The starting design is a 70-residue minibinder that lays four β-strands against the bacterial UPF0251 protein SAMN02745165_02399.

Target sequence: MSPRPKKLRNCCPSRQPEDLVFKPAGTPMSKLEILSLAVDELEAISLCDGEGLTQQEAGEKMGISRGTVQRLVTNGRRKIVEAILQGKALEIHIPETDADEEPGC

Starting design: SLRRRVEHRVFSAKDKEGNDLYLLAILFFEEDDNGRRRILRLMVFFIRRDAKTGEITMRPIMDYRPDEQQ

In silico complex, binder last:
């Protein structure tokens, strides 16, 4: 495969991503423990468990190593199982961090 | 003696566009006479209801069987 070209980016991303919080009904957030599920953990699980891809195939789709997929799936499954069994909230963290995100258009 | 049980849980969210989002978890487990549980399978579905059209979609996102590989 040829090297990947420079990644195209939205020239003017104006929206701040926001976390989604899945919670059991009837329990106020102040009483819930919150588990943070990263979007890449959810994506890895969806590809492997939901779509049936191998970890290698999921890694190719995500642009990461097979070993990284394995860690994402393992961590994500643990969090989802814990939240479901113990009635905790799942916060899905929409990425982006401190990196300078002001790419020139 | 071991009994097979099925339970479900529903978790909900709403995105910034006002769409309704749900996780439906279906748990399959064995329970002994003391109430101890062993998970056989956990299925999770993501459900989205579009706030503008009312269209409902459902996708499996997890089908985990701790005792099985491949």
């Amino acid at each position: 495969m040829s090297p990947r070209p420079k990644k195209l980016r939205n020239c003017c991303p104006s929206r701040q991503p926001e976390d989604l919080v899945f919670k059991p009904a009837g329990t106020p957030m102040s009483k819930l423990e919150i588990l943070s599920l990263a979007v890449d953990e959810l994506e890895a699980i969806s590809l492997c468990d939901g779509e049936g891809l191998t970890q290698q195939e999921a890694g190719e789709k995500m642009g990461i190593s097979r070993g990284t997929v394995q860690r994402l799936v393992t961590n994500g499954r643990r969090k989802i199982v814990e939240a479901i069994l113990q009635g905790k909230a799942l916060e899905i963290h929409i990425p982006e961090t401190d990196a300078d995100e002001e790419p020139g258009c | 003696s071991l009994r097979r049980r099925v339970e479900h849980r529903v978790f909900s969210a709403k995105d910034k566009e006002g769409n309704d989002l749900y996780l439906l978890a279906i748990l399959f487990f064995e329970e002994d006479d003391n109430g101890r549980r062993r998970i056989l399978r956990l299925m999770v579905f993501f459900i989205r209801r579009d706030a503008k059209t009312g269209e409902i979609t459902m996708r499996p996102i997890m089908d985990y069987r701790p005792d099985e590989q491949q």

The binder's first strand runs alongside a target strand, with a backbone hydrogen bond from S12 to target K23. Binder F11, A13, L21, L23 and F46 gather around target F22, and F11 also reaches target A83 and I84. Further across the sheet, binder A25, L27, L42, M62 and Y64 rest on the target's helices. Plausible as they may look, all structures and binding effects here are computed, and none is measured.

Trial 1 makes M62→F/D63→F in the fourth strand, where M62 sits against target I45, D49, R77 and I80, and D63 only grazes D49. The predicted outcome is a loss of affinity against the starting design. The variant cannot be placed reliably on the target. A rigid ring may fit poorly where the flexible methionine lies, though either replacement could be responsible.

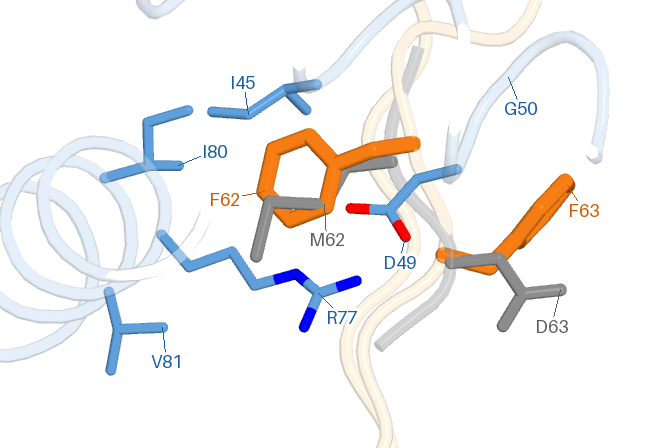
M62→F/D63→F near target I45, D49, R77 and I80, with old side chains gray, new ones orange and target residues blue. Dashes in these pictures mark polar contacts in a single prediction; the text goes by what most predictions agree on, which may be fewer bonds.

Trial 2 tests L23→Y, at a second-strand leucine that touches target F22. Relative to the current lead, still the starting design, this makes a poorer predicted binder. No dependable bound structure emerges, but the likely trouble is that tyrosine brings extra bulk and a hydroxyl into a hydrophobic cluster.

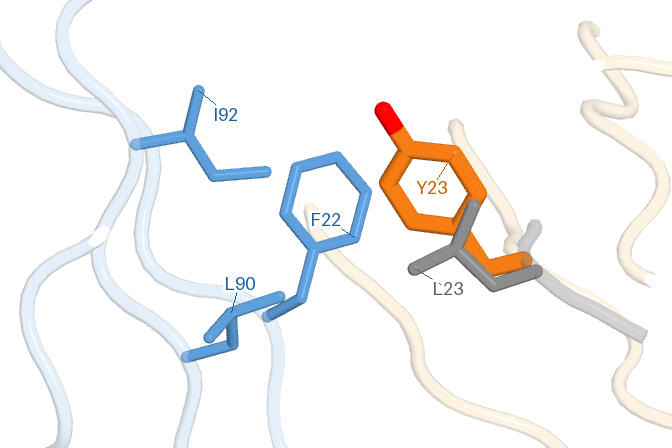
L23→Y beside target F22, L90 and I92.

Trial 3 is D63→N, removing a charge that lies just within reach of target D49. The replacement is predicted to leave affinity about the same, and it is not kept. Asparagine makes the same glancing contact, while the hydrogen bond from binder R9 to the backbone of target I84 disappears. Any repulsion between the two aspartates seems to cost little.

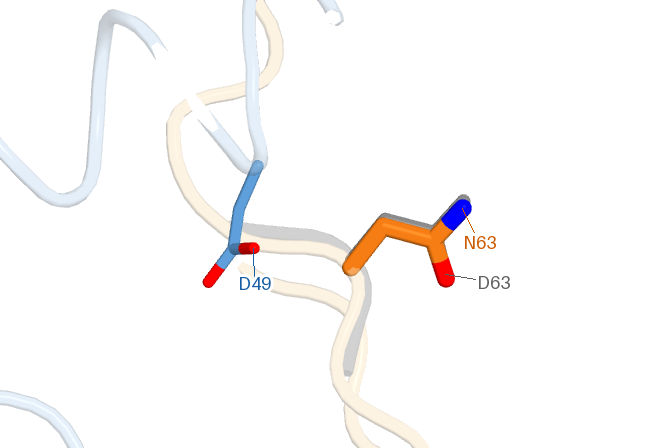
D63→N next to target D49.

Trial 4 combines K14→E/L23→Y. In the first strand K14 brushes target L20, while L23 rests on target F22. Set against the current lead, the variant is a weaker binder in the prediction, and its position on the target is uncertain. The tyrosine is unfavorable by itself and could explain this, so we learn little about the charge reversal.

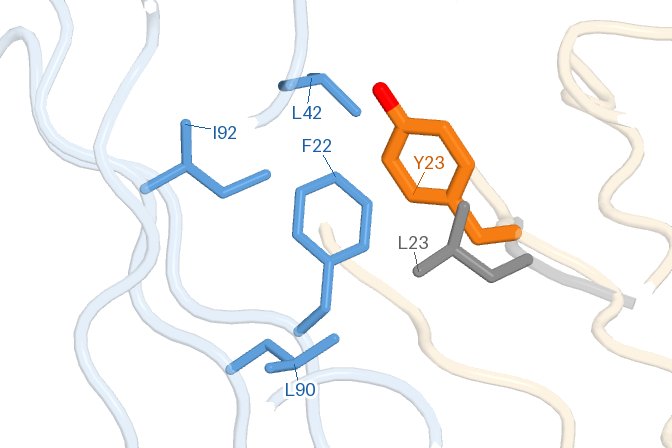
The L23→Y replacement of this pair, with target F22, L42, L90 and I92.

Trial 5 introduces S12→E at the serine whose backbone pairs with target K23. With this built in, the target is expected to find the binder a far tighter partner, and the variant becomes the current lead. Glutamate keeps the backbone bond, adds a salt bridge to K23 and leans on target A25. Binder V10 and A13 also gain contacts with target A25 and L20, respectively. The charge pair probably helps seat this whole stretch of strand.

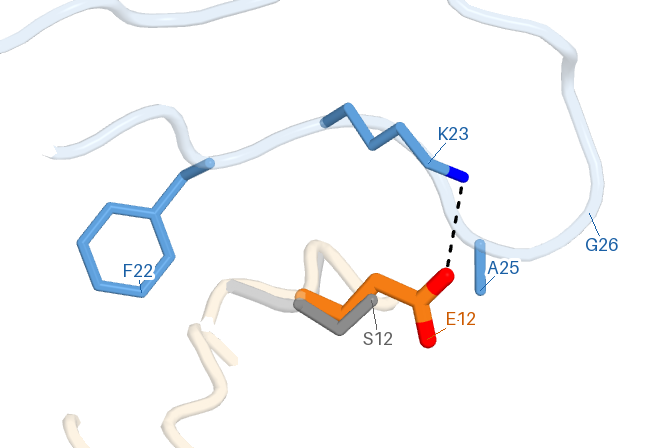
S12→E among target F22, K23, A25 and G26.

Trial 6 makes E12→S/M62→F, changing the glutamate paired with target K23 and the methionine against target I45, R77 and I80. The computed outcome is a large loss of affinity, with no trustworthy arrangement of the complex. Serine cannot form the salt bridge, and undoing the previous gain could account for much of the drop, so the phenylalanine's share is unclear.

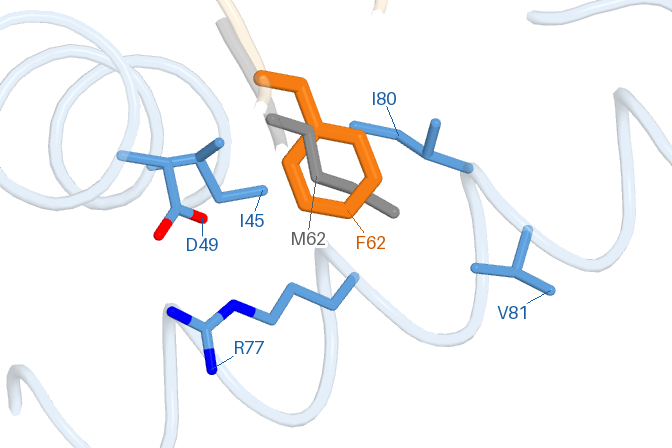
The M62→F replacement, surrounded by target I45, D49, R77, I80 and V81.

Trial 7 pairs K14→V/F46→L. K14 lies at the fringe of target L20, and F46, in the third strand, contacts target F22. Relative to the current lead, the pair makes a better predicted binder, and both replacements are carried forward. Each new residue keeps its predecessor's contact, and the backbone of binder D63 gains a hydrogen bond to target D49. Valine favors β-strands, and leucine may fit more easily beside F22, but the local contacts do not explain the gain or show which replacement matters.

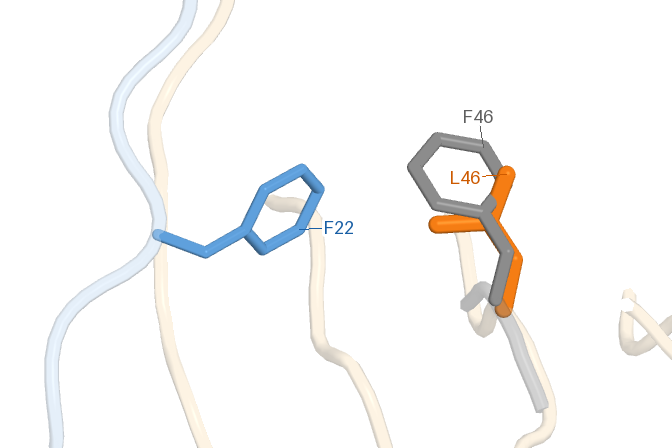
The F46→L replacement beside target F22.

Trial 8 tries D15→F, at a first-strand aspartate that scarcely meets target L20. The replacement compromises predicted affinity. Yet phenylalanine now packs against L20, and binder V14 gains a backbone hydrogen bond to target V21 and contacts with V21 and K23, while binder A13 loses its hold on L20. These contacts do not readily explain the loss, a reminder that an interface can look fuller without being better.

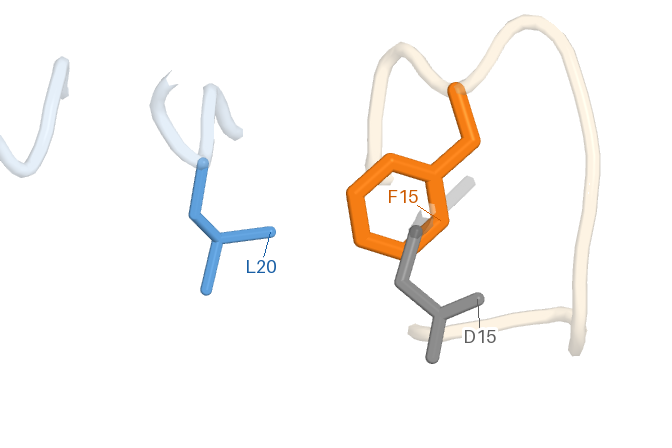
D15→F near target L20, with the old binder laid onto the new pose.

Trial 9 makes E12→F/A13→L. E12 engages target K23 and A25, and A13 tucks against target L20 and F22. Set against the current lead, the variant is modelled as a far weaker binder, and it has no well-defined binding mode. The salt bridge is necessarily gone, and leucine may crowd a space suited to alanine, but the two effects cannot be separated.

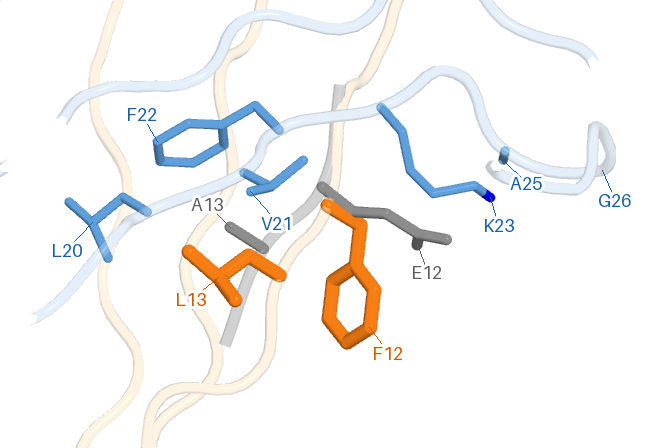
E12→F/A13→L along target L20, F22, K23 and A25.

Trial 10 exchanges isomers with L27→I/I39→L, in the second and third strands, where both old residues touch target L85. With these in place, the target is predicted to find the binder a tighter partner, and this becomes the current lead. I27 spans target I84 and L85, while L39 shifts to target V81. Binder R9 regains its hydrogen bond to the I84 backbone, and binder Q69 forms one to target R77. Since hydrophobicity hardly changes, the pair probably matches the shape of the helix better.

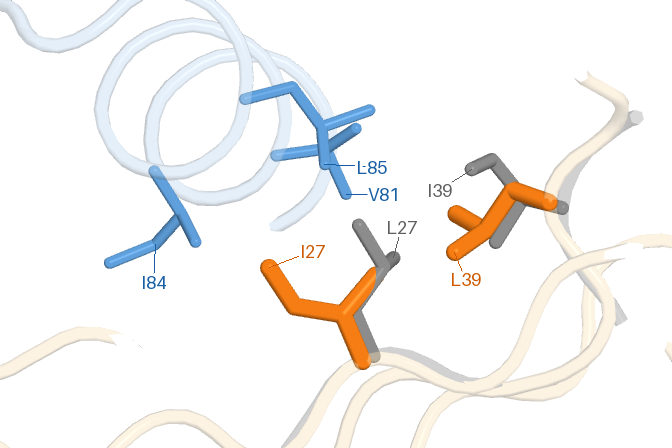
L27→I/I39→L against target V81, I84 and L85.

Trial 11 is F11→K/K16→Q. F11 nestles among target F22, K23, P24, A83 and I84, and K16, in a loop, touches target E18. The predicted outcome is a large loss of affinity. K11 hydrogen-bonds to the backbone of target A83 and K88 but leaves P24, and Q16 only skims target P17 and E18. The E12 salt bridge goes, as do the hydrogen bonds from binder R9 and V10 to the target backbone. Putting a charge in a largely hydrophobic recess is the likelier cause, though the loop replacement may contribute.

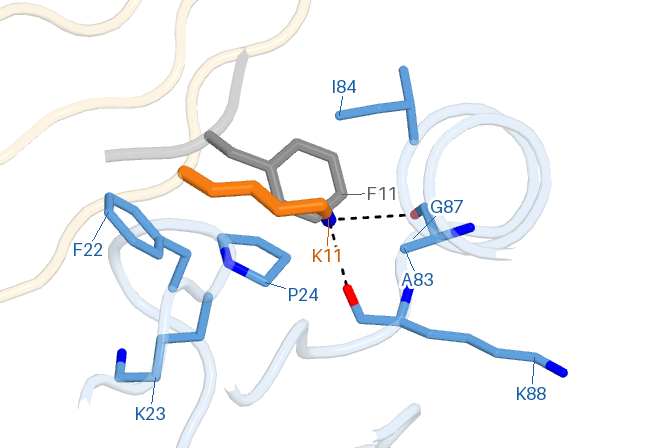
The F11→K replacement among target F22, P24, A83, I84 and K88.

Trial 12 tests E12→W/A13→V, at the partner of target K23 and the alanine against target L20 and F22. Relative to the current lead, this makes a far poorer binder by computation. The complex is too uncertain to read contacts from. Both new residues are comfortable in strands, but that presumably cannot make up for the missing charge pair or the added bulk.

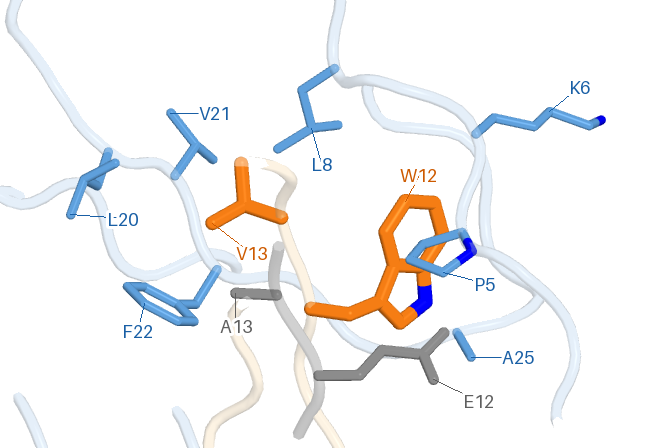
E12→W/A13→V with target L20, V21, F22 and A25, as well as P5, K6 and L8.

Trial 13 makes R9→I/I27→D. R9 hydrogen-bonds to the backbone of target I84, and I27 covers I84 and L85. The pair spares predicted affinity without improving it, so the current lead stands. I9 now lies against I84, D27 still touches L85, and binder F11 and L39 pick up target G87 and L85, respectively. The hydrogen bonds from binder V10 and Q69 are lost. New hydrophobic packing may offset the losses, so neither replacement need be neutral alone.

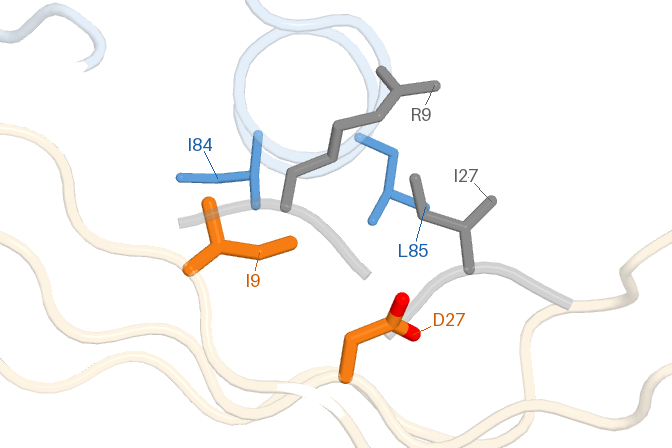
R9→I/I27→D beside target I84 and L85.

Trial 14 combines E12→W/I61→N. E12 holds the salt bridge to target K23, whereas I61, in the fourth strand, has only marginal contact with target L42, I45, S46, D49 and G50. Set against the current lead, the variant is a far weaker predicted binder and finds no convincing seat on the target. Losing the glutamate is again a plausible cause, although asparagine, a poor strand former, could add to it.

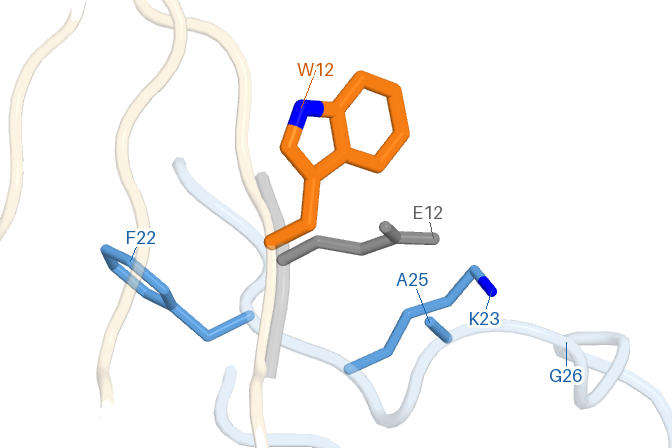
The E12→W replacement near target F22, K23, A25 and G26.

Trial 15 introduces P60→D/D63→P. P60 rests on target G50, and the D63 backbone hydrogen-bonds to target D49. With both changed, the target is expected to find the binder a far looser partner. No reliable geometry is available, but there are reasons to suspect either replacement. Proline has no backbone NH to donate and tends to distort a strand, while the new aspartate puts negative charge near target D49.

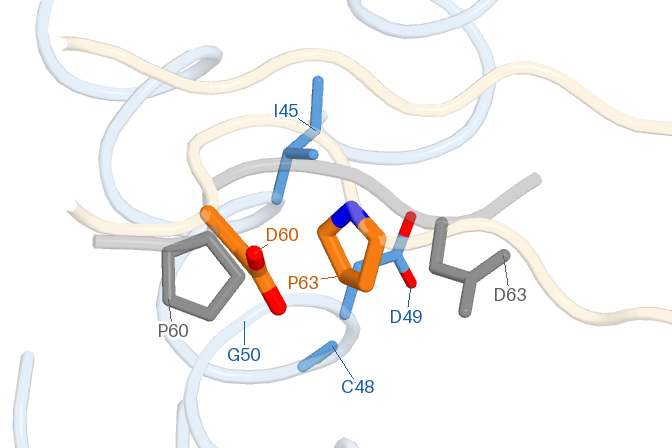
P60→D/D63→P near target I45, C48, D49 and G50, with the variant laid onto the earlier design's pose.

Trial 16 makes the single replacement M62→Y, at the methionine lodged among target I45, R77 and I80. The modelled outcome is a large loss of affinity, and the binder's placement becomes uncertain. Here the effect belongs to position 62 alone. Together with the two phenylalanine variants, it suggests that this space between helices accepts a slender, flexible chain more readily than an aromatic ring.

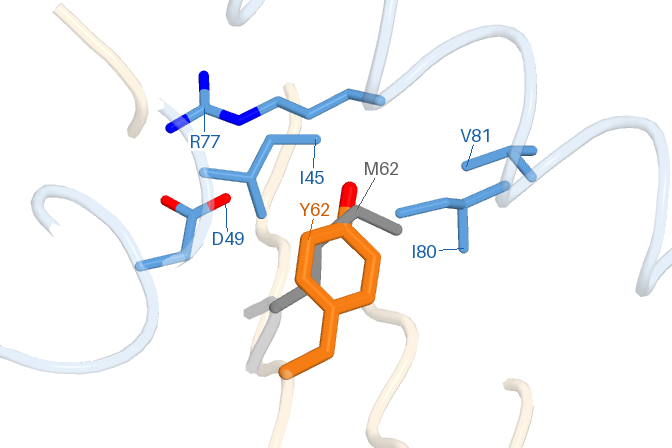
M62→Y among target I45, D49, R77, I80 and V81.

Trial 17 is F11→Q/E12→W, changing the ring that bridges target F22 and I84 and the glutamate that pairs with target K23. Relative to the current lead, this makes a far poorer predicted binder. Q11 retains most of the ring's neighbors and hydrogen-bonds to the backbone of target A83 and K88. W12 keeps the backbone bond to K23 but loses the salt bridge and the contact with target A25, and binder V10 and Q69 lose their hydrogen bonds. Backbone pairing at K23 appears insufficient without suitable side chains around it.

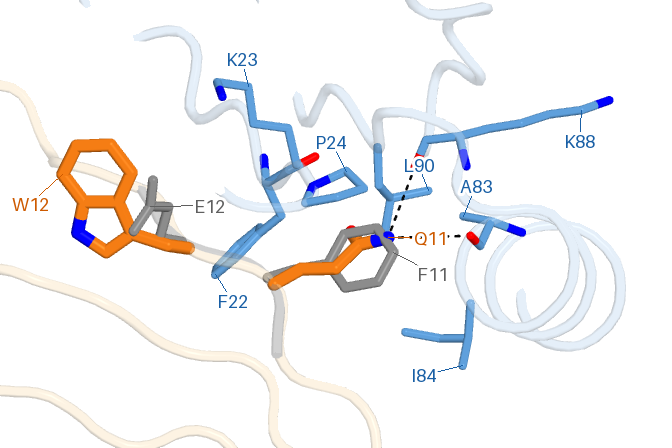
F11→Q/E12→W with target F22, K23, P24, A83, I84 and K88.

Trial 18 tests F11→W/D63→N. F11 contacts target F22, K23, P24, A83 and I84, and D63 bonds through its backbone to target D49. The pair leaves predicted affinity about where it is and is not adopted. Tryptophan keeps most of the packing, trades target A83 for G87 and hydrogen-bonds to the backbone of target K88. N63 preserves the bond to D49, while binder Q69 lets go of target R77. Position 11 seems to have room for a larger aromatic ring.

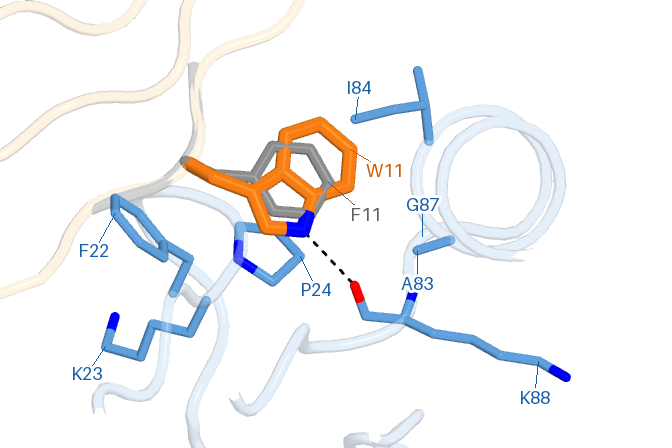
The F11→W replacement among target F22, P24, I84, G87 and K88.

The best design overall is the one from trial 10, carrying S12→E/K14→V/L27→I/I39→L/F46→L. It is predicted to bind far better than the starting design, and its interface is modelled with confidence.

Final design: SLRRRVEHRVFEAVDKEGNDLYLLAIIFFEEDDNGRRRLLRLMVFLIRRDAKTGEITMRPIMDYRPDEQQ

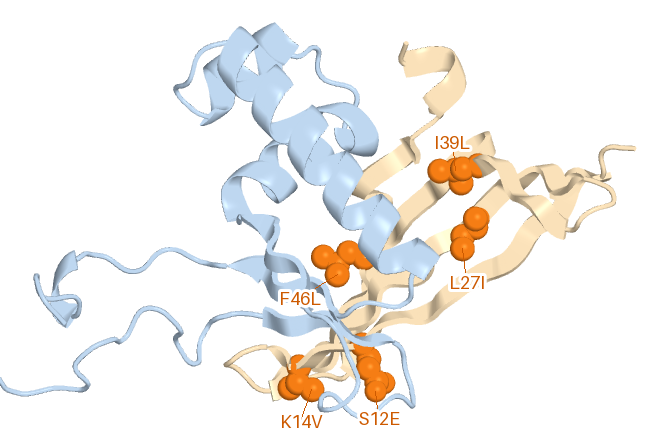
The whole final complex, with the target pale blue, the binder pale orange and the side chains that differ from the start as orange spheres.

The predictions favor a binder that pairs its first strand with the target's backbone at K23 and A25 and covers target F22 and the neighboring helices with well-fitted hydrophobic side chains. The clearest preference is for glutamate at binder position 12, opposite target K23. Beside it, position 11 appears to want an aromatic ring and position 13 does best with alanine, although both readings come from paired replacements. Leucine at 23 suits target F22, and methionine at 62 suits the space among target I45, R77 and I80. Valine at 14 with leucine at 46, and isoleucine at 27 with leucine at 39, are favored as pairs. Position 63, which bonds through its backbone, accepts aspartate or asparagine.

The predictions argue against giving up the salt bridge, and against tyrosine at binder position 23, phenylalanine at 15 and aromatic rings at 62. With less certainty about the individual culprit, they also disfavor lysine or glutamine at 11, and aspartate at 60 combined with proline at 63. Across these variants, matching the target's charge and shape does more for predicted affinity than adding bulk.